Designing a minibinder against a DUF3137 domain-containing protein

A loop tryptophan is the most distinctive residue of this site on the target, a DUF3137 domain-containing protein. Its neighbours in the loop are a leucine, a histidine and a lysine, and the site also takes in strands rich in threonine and serine and a greasy helix near the N-terminus. All structures and binding effects described here are computed predictions, and none has been measured.

Target sequence: MSFLRSLFGPSKQEIWQQLAHELNARYTDGGLWHKSFVDASVGEWTVRLDTYTVSTGKSSITYTRMRAPYINKDGFQFKIYRKGLFSDMGKFVGMQDIEIGHPQFDEDFILQGNNETKVRQLLTNSTIRQLFDVQPTISLEVKDDDGWLKPRFPEGVDQLYFQVTGIIKDVDRLKALYDLFAEVLHELTRIGSAYESDPQAELR

Starting binder, 74 residues: ETVEEVKARLLRYLARGIRKYSRMFDKVAERAEAGEDPEAVEKALKYTLIGFHRFLEQFEEAAPQEVEEAEEAQ

Predicted starting complex, target first:
Amino acid sequence: MSFLRSLFGPSKQEIWQQLAHELNARYTDGGLWHKSFVDASVGEWTVRLDTYTVSTGKSSITYTRMRAPYINKDGFQFKIYRKGLFSDMGKFVGMQDIEIGHPQFDEDFILQGNNETKVRQLLTNSTIRQLFDVQPTISLEVKDDDGWLKPRFPEGVDQLYFQVTGIIKDVDRLKALYDLFAEVLHELTRIGSAYESDPQAELR
Amino acid sequence: ETVEEVKARLLRYLARGIRKYSRMFDKVAERAEAGEDPEAVEKALKYTLIGFHRFLEQFEEAAPQEVEEAEEAQ
């Protein structure tokens, strides 16, 4: 099949199955009618890689999404994203840009959160900063359960949430994202913002 | 729409794409049988394959999302 492989390269399924094998994680094939996804365990937390598609009637946009529910101990929320992409971030009334004293990181990323001290504590971890740096595009934030008609998470459970346009087909990039999620979840616990117990949340 | 109605609509959309690309493959085969320039036939084959592959990739992402949204509305 070298002719076909030279036209297309590896599929999402091939790459995400390879990822699951290398992480000792579970790849679930949803078939035609259900999403496929990769679930990896980090202690009692589950980190899920999947896709999210928005249809506009004439076209659609697919995003790569990574989510990890966790019990938010103190209500700490943040958003960290790479500068300069554009765009309209909407209005973030009540949240201010934070600088953490690492000039290259402060230059490349916008840091927002409801507790400046906790953002600084989180980003004192140099492994977290390095794992952000390797992502060409990234937005990582704490969100509630995305449910607008029905709550999906128990009270007090939020999720660590990543999303970018397109389907990531780079195993090393995906492994670095899983490492980032694991490191952030552990750091949130160390600074008193997360419990390590099972959040008992269902992902869709 | 119910989940079953969504699936039926998605299958009709899939069928239209399959028929479109089937006709395009037939045209490539006709050009090959007619002895057209091999480079032109190869190019036509590649474009048809790429188009069908993109169509299938888009369907593979869109269909599960639409089913999930229909399930949540019920």

The binder faces the target mostly with its second helix. Each design is compared with its parent, the best design so far, and changes carry forward only when they improve on it.

The first design puts tyrosine in place of Phe59 in the binder's second helix, and predicted affinity decreases sharply. The parent's phenylalanine rests against target Leu32, while the variant has no reliable bound pose. Tyrosine adds only a hydroxyl, so this spot probably lacks either the room or a polar partner for it.

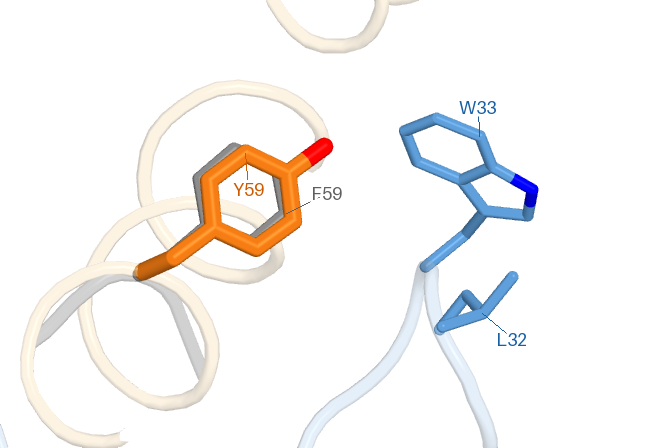
Tyrosine in place of Phe59 beside target Leu32 and Trp33, with the old side chain gray, the new one orange and target residues blue. Throughout, dashed lines are the polar contacts of just the one model drawn; some don't hold up in repeat predictions, and the text doesn't count them.

With threonine in place of Glu61, the binder is far less likely to bind, by the model. Glu61 forms a salt bridge with target Lys12, hydrogen bonds to Thr51 and lies against Thr62 and Ile167. Threonine is presumably too short to do this work, besides lacking the charge, and no convincing complex emerges.

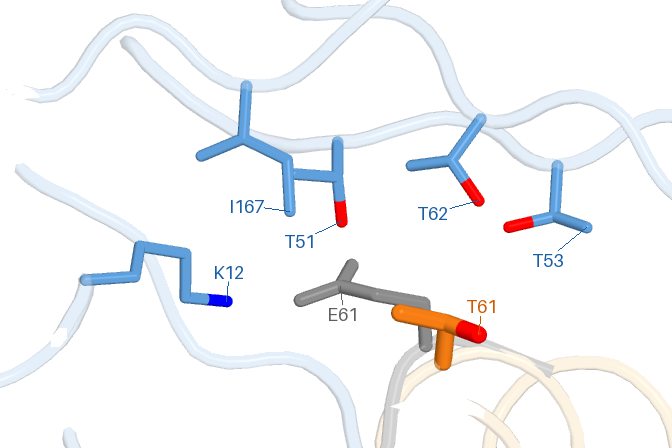
Threonine in place of Glu61, with target Lys12, Thr51, Thr62 and Ile167.

In the first helix, glutamate in place of Leu11 comes with lysine in place of Arg12. Predicted affinity falls steeply, and the binder cannot be placed with confidence. Leu11 touches target Trp33 in the parent, whereas Arg12 has no lasting contact. A carboxylate against the indole ring is the likelier problem, though the changes are not separated.

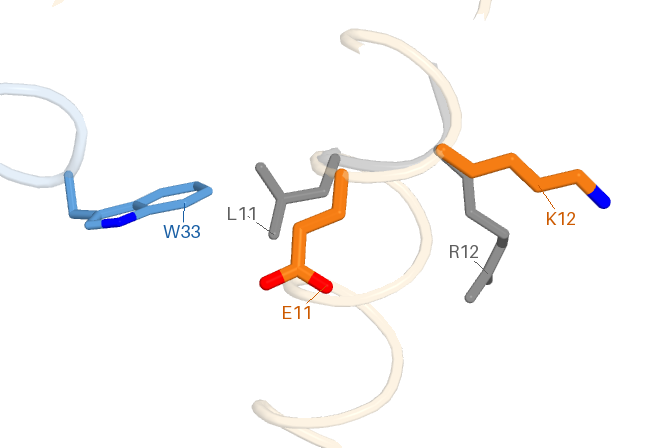
Glutamate in place of Leu11 and lysine in place of Arg12, overlaid on the parent's pose near target Trp33.

Tyrosine in place of Lys46 plus phenylalanine in place of His53 makes binding much less likely, by the model. These second-helix positions face the target's greasy helix, Lys46 against Phe3 and Leu7, and His53 against Phe8. More hydrophobic rings might seem to suit that surface, yet the pose becomes uncertain. Bulk or lost polarity at either position could be responsible.

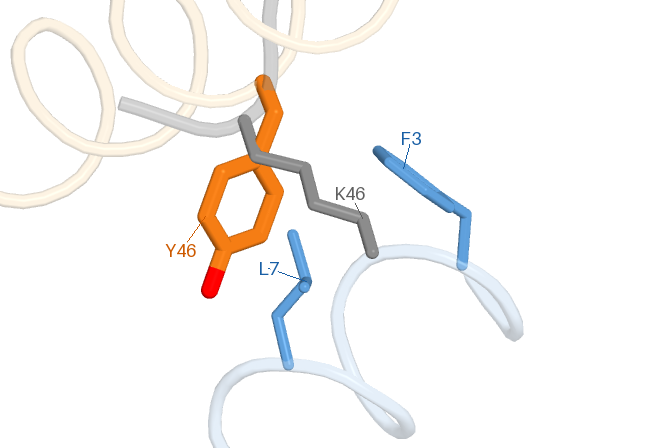
Tyrosine in place of Lys46, beside target Phe3 and Leu7.

Alanine in place of Pro64 leaves predicted affinity about the same. Proline sits against target Trp33, His34 and Lys35, and alanine keeps the histidine and lysine. Binder Glu68 trades its salt bridge with Lys35 for packing and a backbone hydrogen bond, Glu71 gains a hydrogen bond to target His34, and Leu49 loses target Phe3. Gains and losses seem to cancel, and the parent stays.

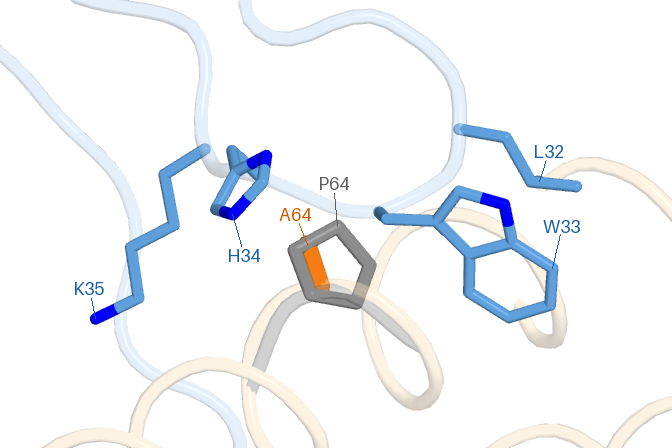
Alanine in place of Pro64, with target Leu32, Trp33, His34 and Lys35.

The next design combines leucine in place of Phe25, proline in place of Ala63 and alanine in place of Pro64. It is far less likely to bind, by the model, and has no dependable pose. In the parent, Ala63 and Pro64 both meet target Trp33, while first-helix Phe25 makes no regular target contact. Since Ala64 alone is tolerated, suspicion falls on Pro63 distorting the helix or Leu25 weakening the binder's own packing.

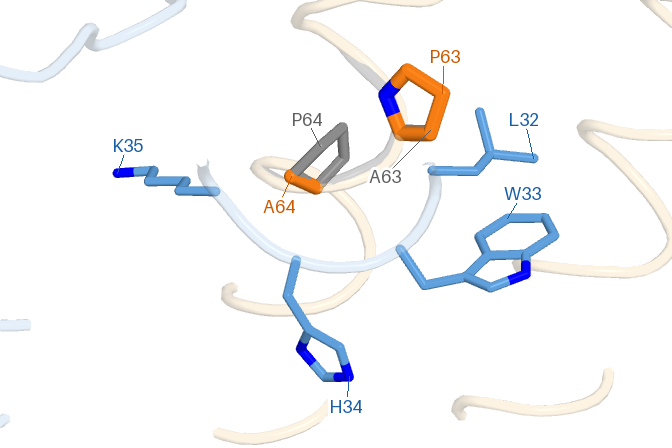
Proline in place of Ala63 and alanine in place of Pro64, beside target residues Leu32 to Lys35.

Leucine in place of Lys7, together with phenylalanine in place of Leu11, brings a large decrease in predicted affinity. Both original first-helix side chains lean on target Trp33, and the variant finds no clear way to dock. The replacements are hydrophobic, which suggests that shape matters around this ring and greasiness alone is not enough.

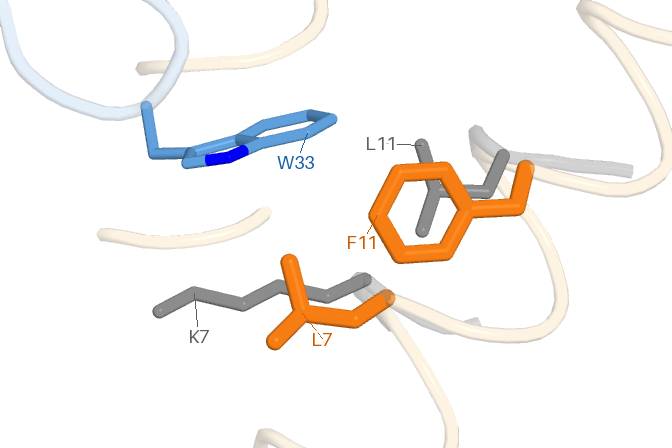
Leucine in place of Lys7 and phenylalanine in place of Leu11, with target Trp33.

With isoleucine in place of Ala62 and glutamate in place of Gln65, predicted affinity increases. Ala62 only grazes target Thr53, whereas the larger isoleucine packs against Ser60. Glu65 keeps glutamine's contacts with target Tyr52 and Thr53, including the bond to the Thr53 backbone, and turns a hydrogen bond with Lys35 into a salt bridge. Better filling and charge pairing may both help, and this design becomes the parent.

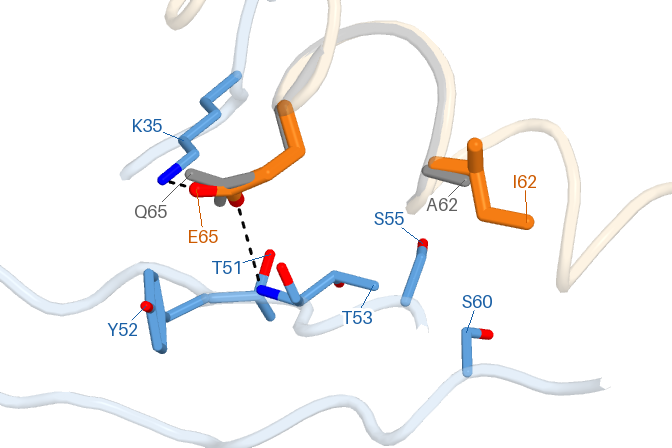
Isoleucine in place of Ala62 and glutamate in place of Gln65, with target Lys35, Tyr52, Thr53 and Ser60.

Alanine in place of Gln58 and proline in place of Phe59 leave the binder much less likely to bind, by the model. The parent's Gln58 hydrogen bonds to target Ser60, and Phe59 covers Leu32. Removing both side chains while putting a proline inside the helix could easily account for the lack of a credible pose.

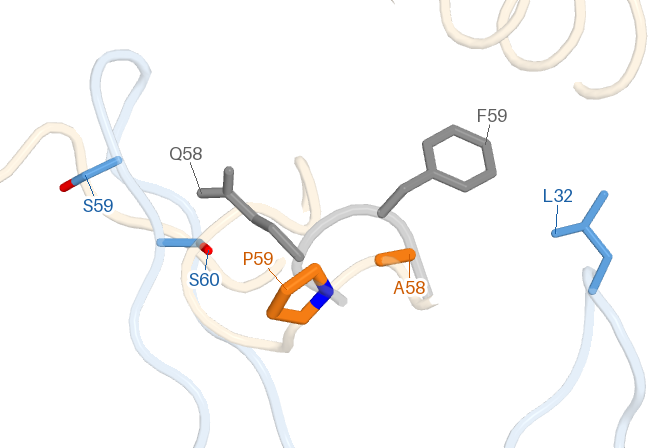
Alanine in place of Gln58 and proline in place of Phe59, overlaid on the parent's pose with target Leu32, Ser59 and Ser60.

Tyrosine in place of Val67 makes the design more likely to bind, by the model. Valine reaches only target Trp33, while tyrosine lies against His34 as well, probably because its broad ring covers more of the loop. Next door, binder Glu68 gives up its salt bridge to target Lys35, bonds to that residue's backbone and settles against His34 and Lys35. Tyr67 joins Ile62 and Glu65 in the new parent.

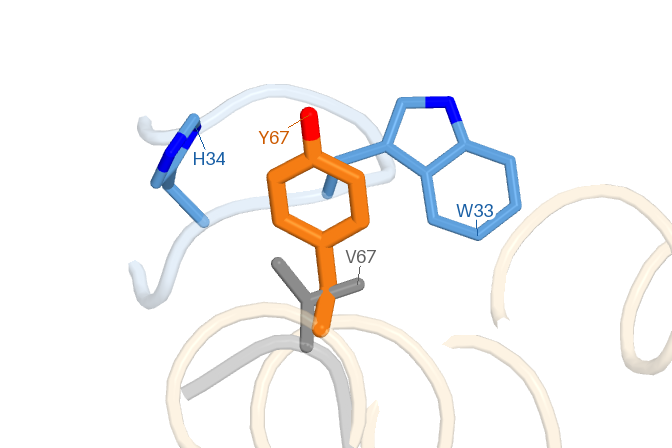
Tyrosine in place of Val67, beside target Trp33 and His34.

Another design has arginine in place of Ile50, leucine in place of Pro64 and leucine in place of Glu68. Predicted affinity drops greatly, with no trustworthy complex to inspect. In the parent, Ile50 brushes target Leu7 and Phe8, and Pro64 and Glu68 lie along the tryptophan loop. A charge beside the greasy helix, crowding at position 64 or loss of Glu68's bond to the target backbone could each be at fault.

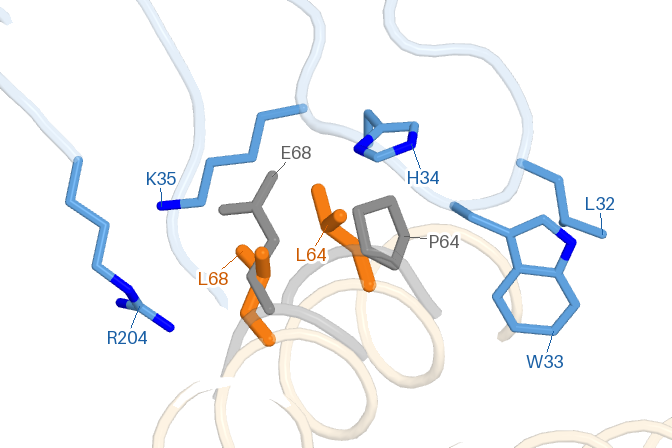
Leucines in place of Pro64 and Glu68, with target Trp33, His34, Lys35 and Arg204.

With alanine in place of Pro64 and glutamine in place of Glu65, predicted affinity decreases. Position 64 loses touch with target Trp33, and position 65 goes from a salt bridge with Lys35 back to a hydrogen bond. Ala64 alone makes little difference in the starting binder, so the lost charge seems the likelier cause.

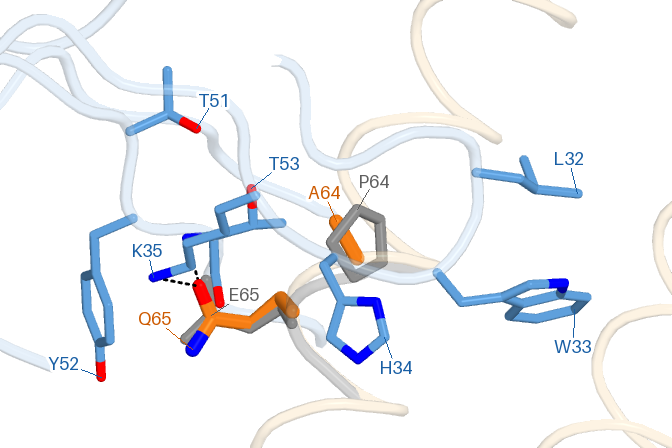
Alanine in place of Pro64 and glutamine in place of Glu65, with target Trp33, His34, Lys35, Tyr52 and Thr53.

Glutamine in place of Glu65 on its own also makes binding less likely, by the model. It keeps the contacts with target Tyr52 and Thr53 and still hydrogen bonds to Lys35. Because the two side chains are nearly the same size, this points to the charge pairing as glutamate's advantage. The parent keeps Glu65.

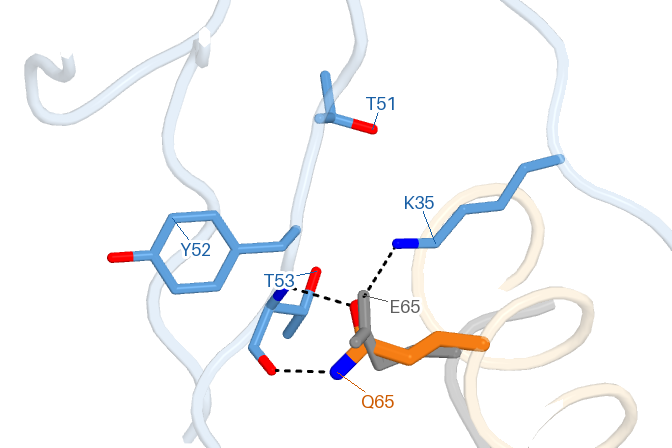
Glutamine in place of Glu65, with target Lys35, Thr51, Tyr52 and Thr53.

Serine in place of Glu61 with threonine in place of Glu65 cuts predicted affinity severely, leaving no reliable pose. The parent's glutamates pair with target Lys12 and Lys35 and hydrogen bond to the strands. Short, neutral side chains probably cannot stand in for them, as threonine at position 61 already suggests.

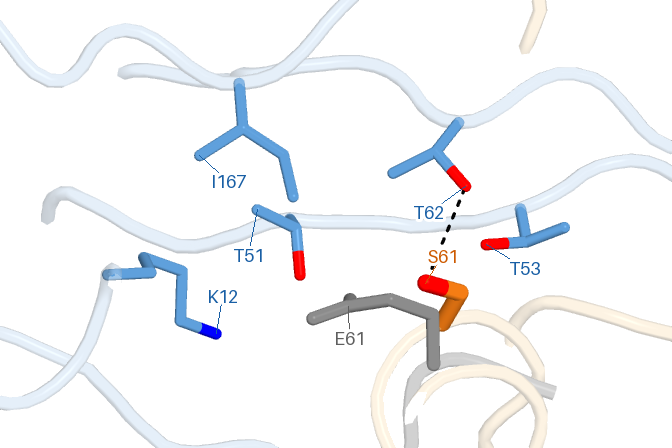
Serine in place of Glu61, with target Lys12, Thr51, Thr62 and Ile167.

Putting glutamine in place of Leu49 lowers predicted affinity. Leucine nestles among target Phe3, Leu7 and Phe8, but glutamine holds only Phe3. Binder Lys46 also loses target Leu7, although Ile50, His53 and Arg54 pick up target Phe3, Leu4 and Phe8, respectively. A polar amide apparently suits this oily patch less well, despite the rearrangement.

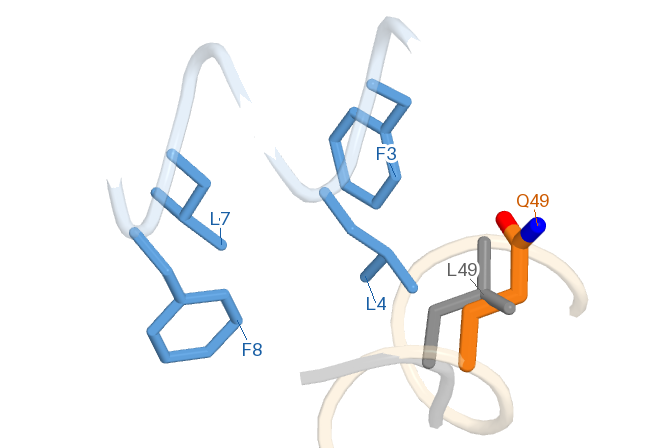
Glutamine in place of Leu49, beside target Phe3, Leu4, Leu7 and Phe8.

With phenylalanine in place of Ala29, the design is about as likely to bind as its parent, by the model. Neither side chain at this first-helix position keeps a contact with the target, which fits the outcome. The change is not carried forward.

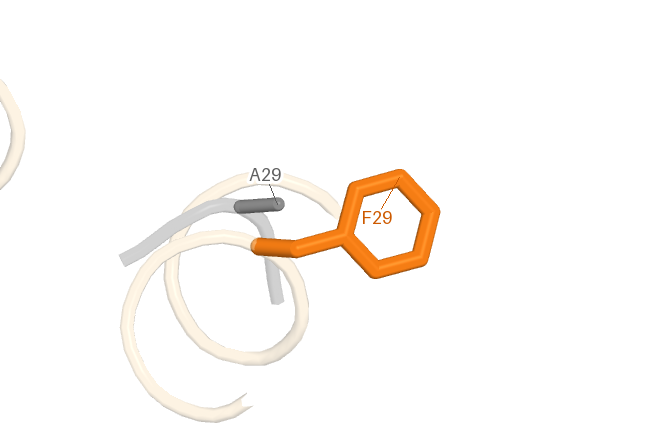
Phenylalanine in place of Ala29, with no target residue near enough to draw.

Lysine in place of Tyr47 is combined with alanine in place of Pro64 and glutamine in place of Glu65, and predicted affinity increases. As before, Ala64 loses target Trp33 and Gln65 offers Lys35 a hydrogen bond instead of a salt bridge. Binder Gln58 and Glu66 gain hydrogen bonds to target Thr62 and Ser55, and Ala63 reaches target Leu32, while Leu11 and Leu49 let go of target Trp33 and Phe3. Without Lys47, the other changes set this same parent back, so the lysine appears to make the difference. Neither residue at position 47 steadily touches the target, so direct contacts do not explain why.

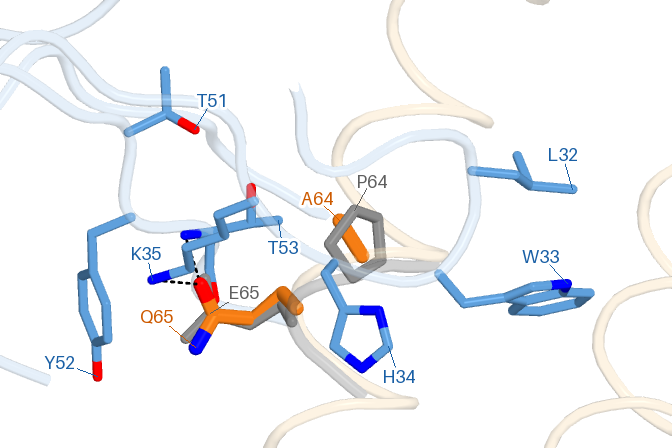
Alanine in place of Pro64 and glutamine in place of Glu65, with target Trp33, His34, Lys35, Tyr52 and Thr53.

That design is the best overall, with a confidently modelled interface and a far higher predicted affinity than the start, from which it differs by Lys47, Ile62, Ala64 and Tyr67.

Final sequence: ETVEEVKARLLRYLARGIRKYSRMFDKVAERAEAGEDPEAVEKALKKTLIGFHRFLEQFEEIAAQEYEEAEEAQ

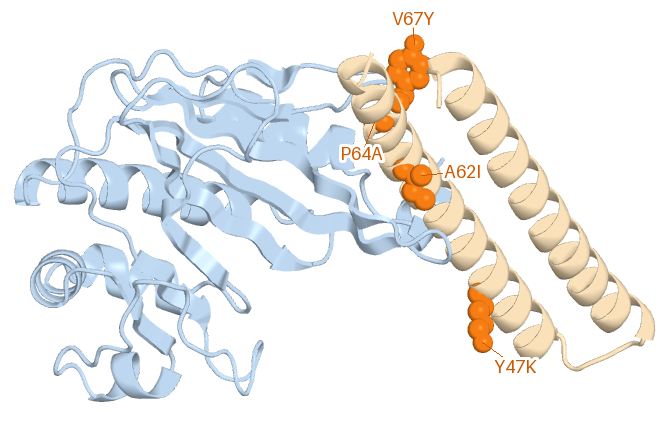
The whole final complex, with the target pale blue, the binder pale orange and side chains that differ from the start as orange spheres.

The predictions favor a binder helix with glutamate at 61 for target Lys12 and Thr51, phenylalanine at 59 against Leu32, leucine at 49 on the greasy helix, and tyrosine at 67 across Trp33 and His34. Position 65 does better as glutamate when compared directly, although the best design has glutamine. Position 64 accepts proline or alanine, lysine at 47 seems to help indirectly, and isoleucine at 62 adds packing but is never tested alone. The predictions argue against short neutral residues at 61, tyrosine at 59 and glutamine at 49. With less certainty, because the changes come in groups, they also disfavor proline at 59 or 63, bulky rings at 46 and 53, and replacing binder Lys7 and Leu11 beside the target's tryptophan.